Side-chain swaps in a nanobody designed against a methionine sulfoxide reductase

The target was peptide methionine sulfoxide reductase from Mycobacteriaceae.

Target sequence: MVERVPEGWTRAIYNGRTYGLARTTRAGGRSIAIFAEELGGTDLISANVYRTVAADHLRACEMPTAKVLAFLRAWTPA

Starting nanobody, numbered sequentially along the chain: QVQLVESGGGLAKPGGSLRLSCVATGTSIRFSPLGWYRQAPGKDRELVAEIGAGGERYYADSVKGRFTISRDDAKNAVYLQMSDLKSEDTAVYYCNIFQFLRVGERLEPVDYWGQGTRVTVSS

Backbone model:
């Protein structure tokens, strides 16, 4: 759920670990970049969302889409 | 430092083709969305095409079916194949890389732009 992610940088909690979570809206709203990195660790979340008239298309970057979706559903503000 | 070098612009006749190239130095494009934008005289810069790090391609309606964006991460390059060119495609075309840059503990969004390559389509 990309809409839960605020624009800009946010500190997040996921699975008891702290992440820096970034969202940037680009191309007049047609493209959204999402990146999260575990602070003090090595885990990464990276994806782009492409918005068309018909639908949003989430594309994970070199990781399973399920990993990205699990993060996006479960993260909470730190 | 990050530099983008565009090439391949020029004059074309309607119905013709051009291939734009952009090579990045000073950073890897591997995890970055890449784009081509254009700006015609007196108009705002507009997105033409974008290719995500995962390979998803997105095109403006005005160029769908005529233009193809591609990336070659090994060569650190992004391309725009333009076919069936029209006079309304006349513009300066800019290569774009989007990245999150670490500044302290935060990530800041950064767009890098090339200098632009001029495309002119005329009879």
């Amino acid at each position: 759920m990309v809409e839960r992610v605020p624009e800009g940088w946010t500190r997040a909690i996921y699975n008891g670990r702290t992440y820096g979570l970034a969202r940037t809206t680009r191309a007049g709203g047609r493209s959204i970049a999402i990146f999260a990195e575990e602070l003090g660790g090595t885990d990464l979340i990276s994806a782009n969302v492409y918005r068309t008239v018909a639908a949003d298309h989430l594309r994970a970057c070199e990781m399973p889409t399920a990993k990205v979706l699990a993060f996006l559903r479960a993260w909470t503000p730190a | 430092q990050v530099q983008l070098v565009e090439s391949g612009g020029g004059l074309a006749k309607p119905g013709g083709s051009l291939r734009l190239s952009c090579v990045a130095t000073g950073t890897s494009i591997r995890f970055s969305p890449l784009g081509w934008y254009r700006q015609a005289p007196g108009k705002d810069r507009e997105l033409v095409a974008e290719i995500g790090a995962g390979g998803e391609r997105y095109y403006a309606d005005s160029v769908k079916g005529r233009f193809t964006i591609s990336r070659d991460d090994a060569k650190n390059a992004v391309y725009l194949q333009m076919s069936d060119l029209k006079s309304e495609d006349t513009a300066v075309y800019y290569c774009n890389i989007f990245q999150f840059l670490r500044v302290g503990e935060r990530l800041e969004p950064v767009d890098y732009w090339g200098q632009g390559t001029r495309v002119t389509v005329s009879s």

All structures and binding outcomes here were computed by a predictive model, and none was measured experimentally.

Trial 1 combined E105Y, R106H and P109V in the binder's CDR3 loop, and predicted affinity fell sharply. Glu105 had formed a salt bridge with target Arg11, while Arg106 and Pro109 had rested on target Trp9 and Thr24. The variant could not be placed reliably, so its contacts were unknown and no single swap could be blamed. The starting design remained the baseline.

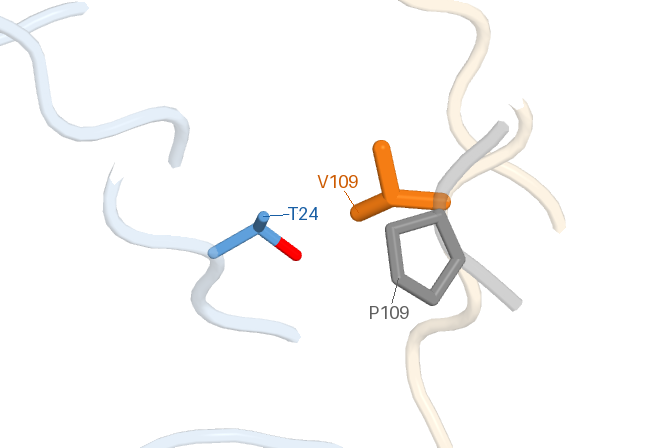
P109V near target Thr24, with the variant laid onto the earlier pose, the old side chain gray, the new one orange and the target blue. Only one of the repeated predictions is pictured each time, with dashes for its possible hydrogen bonds; some don't hold up in repeat predictions, and the text doesn't count them.

Trial 2 made Y58K in CDR2, which was predicted to impair binding. The tyrosine had packed against target Tyr50 and Thr52, whereas the lysine lay against target Arg30. Elsewhere, binder Asp73 approached target Glu62. Trading a ring contact for these pairings of like charges probably explained the loss, and the swap was dropped.

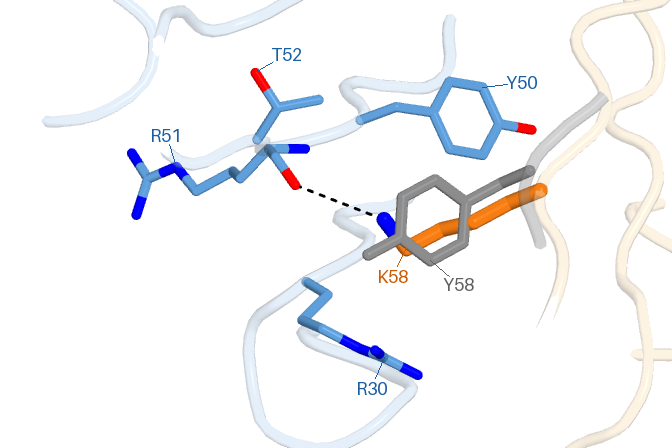
Y58K with target Arg30, Tyr50, Arg51 and Thr52.

Trial 3 tested R57T, also in CDR2, and predicted affinity was essentially unchanged. Neither arginine nor threonine made a lasting contact with the target, so the baseline stayed as it was.

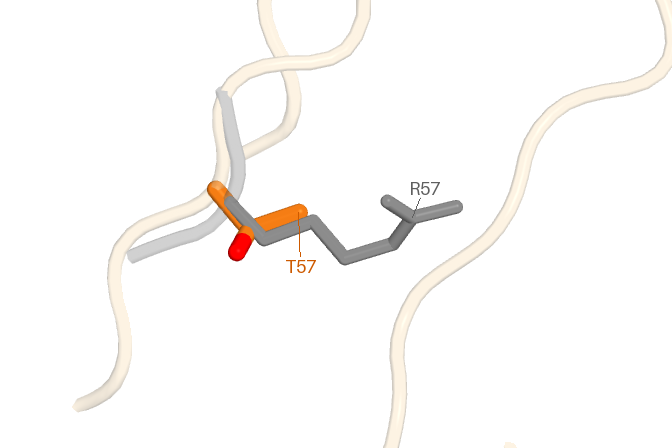
R57T, with no target residue near enough to be drawn.

Trial 4 brought together P33N in CDR1, A53P in CDR2 and L107I in CDR3, and predicted affinity rose. Pro33 had only grazed target Arg26 and Asn48, but the asparagine's amide formed a hydrogen bond with Asn48. Pro53 kept the alanine's contact with target Cys61, and Ile107 covered target Trp9, Ala22, Phe35 and Glu37 as leucine had. The hydrogen bond was a plausible contributor, though no swap was tested alone. All three entered the baseline.

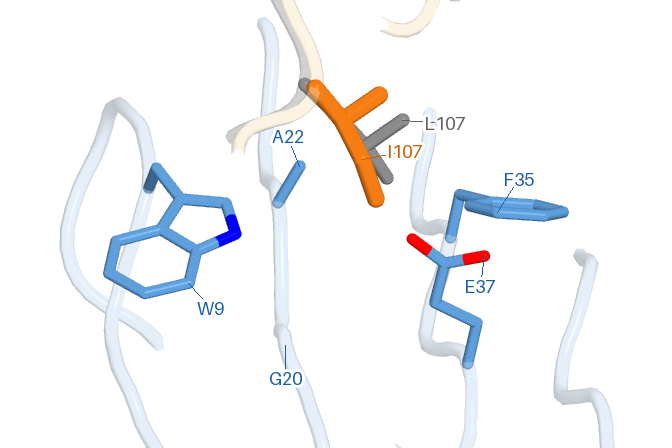
L107I with target Trp9, Gly20, Ala22, Phe35 and Glu37.

In trial 5, the CDR3 swap N96Q was predicted to impair binding. Asn96 had hydrogen-bonded to target Arg26, which the glutamine merely brushed. The same amide on a longer side chain was apparently out of position for that bond, and asparagine was retained.

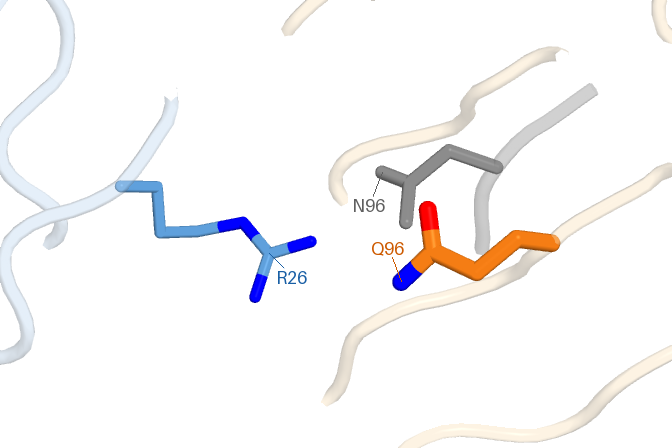
N96Q beside target Arg26.

Trial 6 returned to R57T on the updated baseline, and this time it was predicted to improve binding. Arg57 had no lasting target contact, whereas Thr57 made a backbone hydrogen bond to target Arg59. Binder Arg30 also gained a salt bridge with target Glu62. Since the same swap had been neutral earlier, its benefit may have depended on how the surrounding loops sat. Thr57 was carried forward.

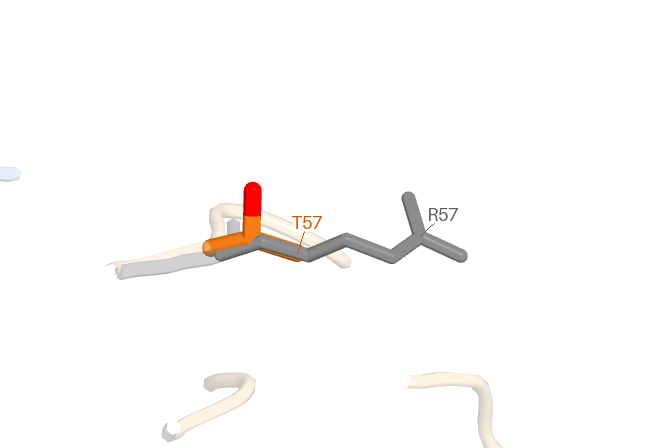
R57T on the updated baseline, with no target residue near enough to be drawn.

Trial 7 introduced R30I in CDR1, and predicted affinity fell. The binder's arginine had paired with target Glu62, while the shorter, uncharged isoleucine found no lasting partner. A contact gained between binder Ile107 and target Trp9 evidently did not make up for the salt bridge, and the swap was discarded.

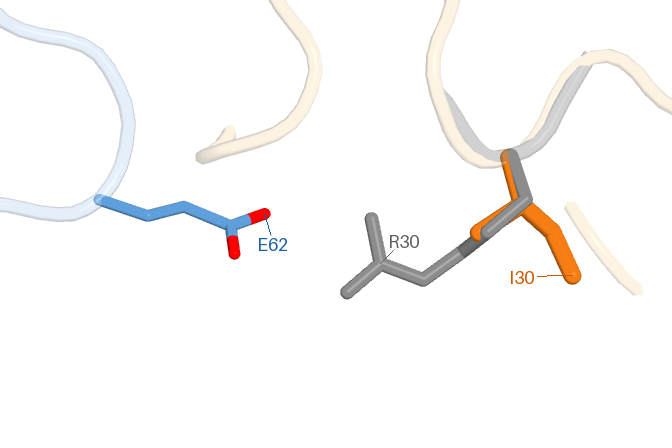
R30I near target Glu62.

Trial 8 enlarged a CDR3 ring with F98W, which was predicted to impair binding severely. Phe98 had packed on target Thr24, Arg26 and Ala33, and tryptophan lost the Thr24 contact. Salt bridges also disappeared between binder Arg30 and target Glu62, and between binder Glu50 and target Arg26. The larger ring may have shifted the wider interface. Phenylalanine stayed.

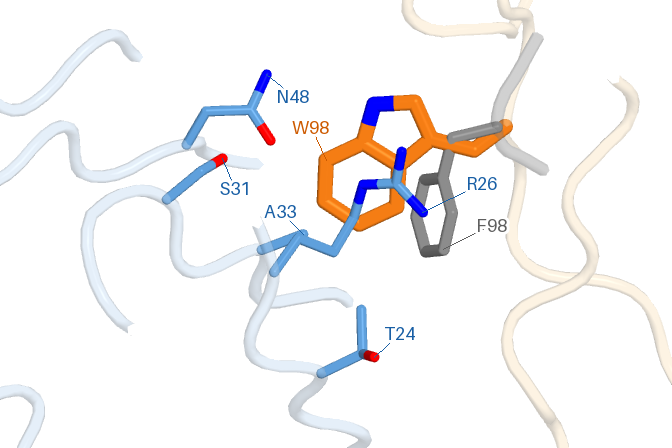
F98W with target Thr24, Arg26, Ser31, Ala33 and Asn48.

With G54E in CDR2, trial 9 produced a steep fall in predicted affinity. Gly54 had lain just within reach of target Glu62. The glutamate packed on target Cys61, and other contacts shifted, with binder Leu47 leaving target Tyr50. These changes did not clearly explain so large a loss, although the loop may have needed glycine's small size or backbone freedom. The baseline kept Gly54.

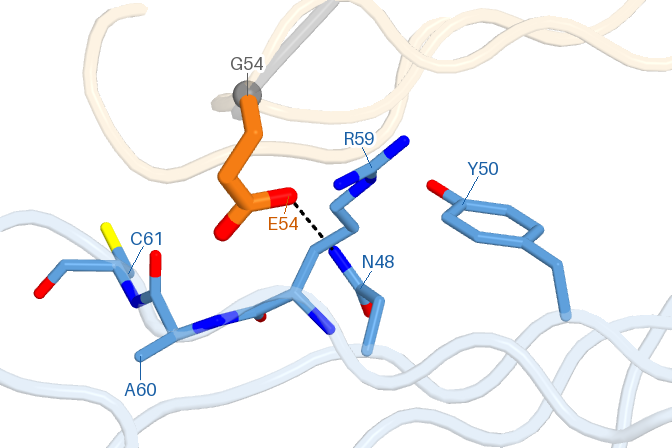
G54E with target Asn48, Tyr50, Arg59, Ala60 and Cys61, the old binder laid onto the new pose.

Trial 10 added a methyl group to CDR2 through G52A, and predicted affinity rose. The glycine had no lasting contact in the baseline, while alanine lightly touched target Asn48 and Cys61. Binder Ile107 gained contact with target Trp9, and binder Leu47 lost contact with target Tyr50. The methyl group may have filled a small gap or steadied the loop, but such faint contacts did not settle the cause. Ala52 joined the baseline.

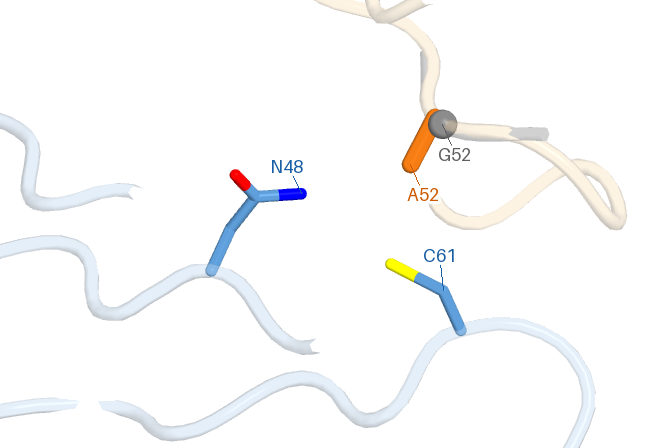
G52A with target Asn48 and Cys61.

Trial 11 combined G54R in CDR2 with F100Y and I107Y in CDR3, a set predicted to impair binding greatly. Arg54 formed a salt bridge with target Glu62, but binder Arg30 lost its own bridge to that residue. Tyr100 hydrogen-bonded to target Thr24 and kept Ala22 and Phe35, but gave up packing on Thr24 and Ala33. Tyr107 hydrogen-bonded to target Glu37 and kept Phe35, but left Trp9 and Ala22. The new polar bonds may have been a poor exchange for nonpolar packing, or position 54 may again have needed glycine. The effects could not be separated, and none of the swaps was kept.

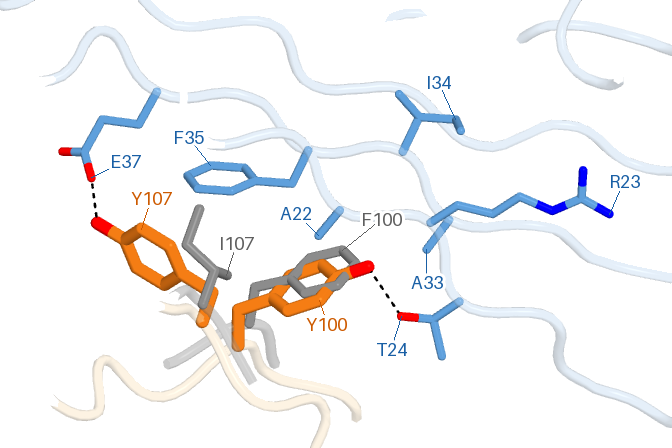
F100Y and I107Y with target Ala22, Arg23, Thr24, Ala33, Ile34, Phe35 and Glu37.

In trial 12, R102F in CDR3 left predicted affinity about level. The arginine's salt bridge with target Glu37 gave way to ring packing on target Phe35 and Glu37, while binder Ile107 lost contact with Glu37. One kind of interaction seemed to offset the other, and the baseline kept arginine.

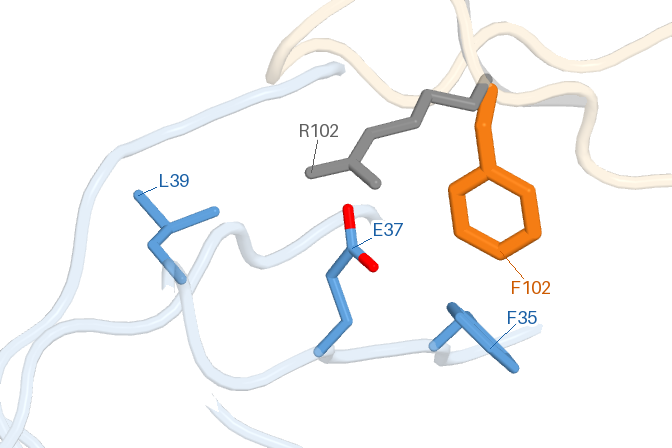
R102F with target Phe35, Glu37 and Leu39.

Trial 13 placed a smaller ring in CDR2 with Y58H, which was predicted to have little effect on binding. Histidine packed on target Tyr50 just as tyrosine had. Together with the earlier lysine result, this suggested that a flat, largely uncharged ring suited the position. Tyr58 was retained.

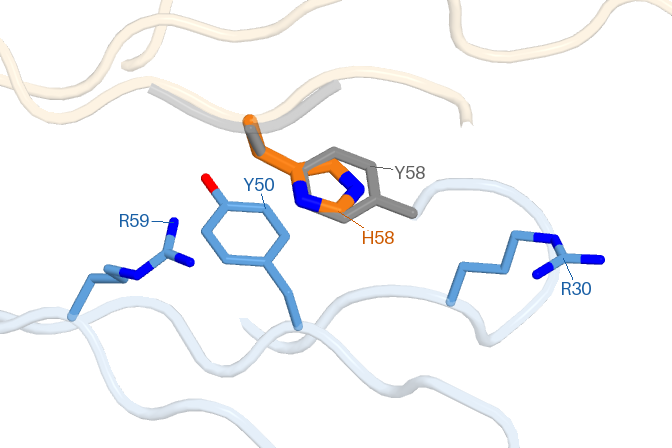
Y58H with target Arg30, Tyr50 and Arg59.

Trial 14 removed a CDR3 side chain with N96G, and predicted affinity fell markedly. The hydrogen bond to target Arg26 vanished. Binder Phe98 also lost target Thr24 and Ala33, and binder Leu47 lost target Ala27, although binder Glu50 gained a hydrogen bond to target Ser31. With both glutamine and glycine disfavored, asparagine appeared to have the length needed to hold Arg26, perhaps supporting nearby packing too. It stayed in the baseline.

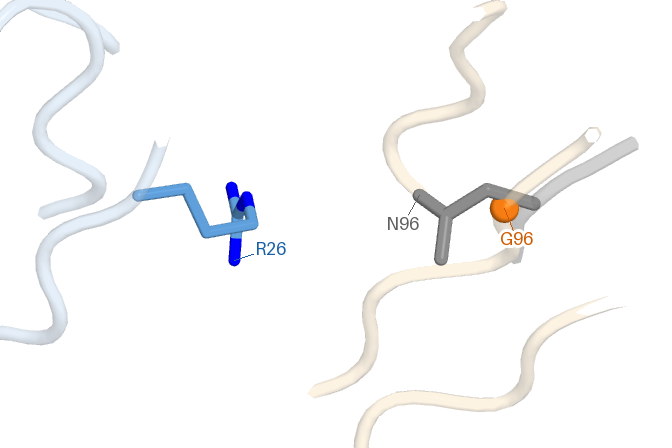
N96G beside target Arg26.

Trial 15 tried I107F in CDR3, and predicted affinity hardly moved. Both side chains covered target Trp9, Ala22, Phe35 and Glu37. This patch seemed to accept nonpolar groups of several shapes without rewarding extra size, so isoleucine remained.

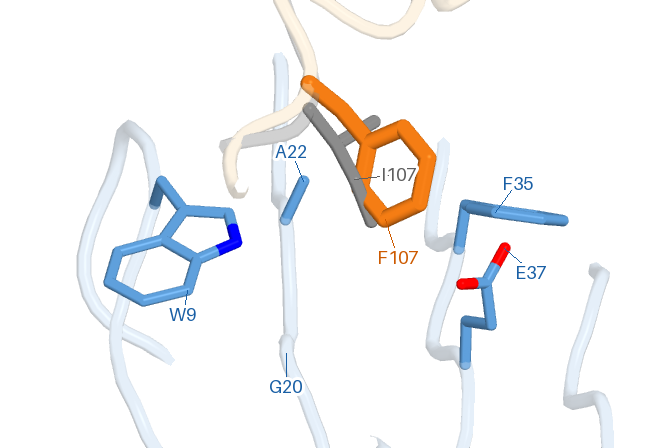
I107F with target Trp9, Gly20, Ala22, Phe35 and Glu37.

Trial 16 made F100W in CDR3, which was predicted to improve binding. Tryptophan preserved the phenylalanine's contacts with target Ala22, Thr24, Ala33 and Phe35 and extended them to Arg23 and Ile34, though binder Ile107 lost Trp9. The broader ring probably covered more of the target's neighboring strands, and the swap was kept.

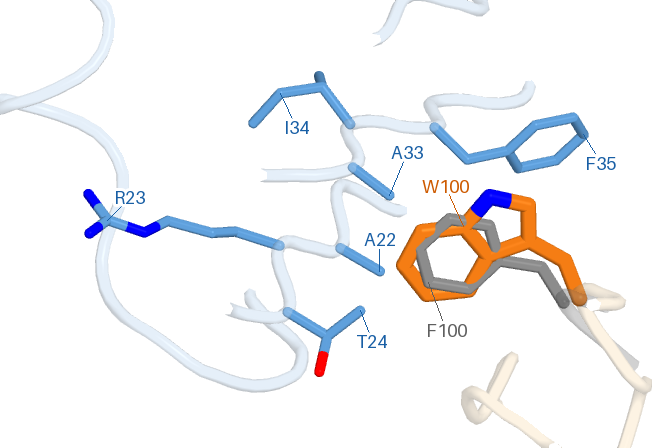
F100W with target Ala22, Arg23, Thr24, Ala33, Ile34 and Phe35.

This was the best design overall, carrying P33N, G52A, A53P, R57T, F100W and L107I. Its interface was modelled with confidence, and its predicted affinity was far above that of the starting nanobody.

Final sequence: QVQLVESGGGLAKPGGSLRLSCVATGTSIRFSNLGWYRQAPGKDRELVAEIAPGGETYYADSVKGRFTISRDDAKNAVYLQMSDLKSEDTAVYYCNIFQWLRVGERIEPVDYWGQGTRVTVSS

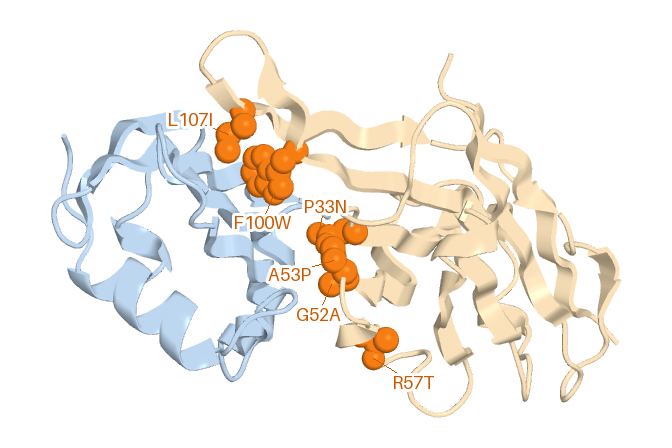
The final complex, with the target pale blue, the binder pale orange and the side chains that differ from the start as orange spheres.

The predictions favored a binder that covered the target's strands with nonpolar CDR3 side chains of well-matched size. Tryptophan suited position 100, over target Ala22 to Thr24 and Ala33 to Phe35, while position 98 preferred the smaller phenylalanine. Isoleucine and phenylalanine served equally at 107, as did arginine and phenylalanine at 102. In CDR2, the predictions favored alanine at 52, glycine at 54, a ring at 58 against target Tyr50 and, depending on context, threonine at 57.

Polar partners completed the modelled interface. Target Arg26 was held by binder Asn96, Glu50 and Asp111, target Glu62 by binder Arg30, and target Asn48 by binder Asn33. The predictions argued against replacing Asn96 with a longer amide or with glycine, removing the charge of binder Arg30, enlarging Phe98, placing lysine at 58 near target Arg30, or putting a large charged residue at 54.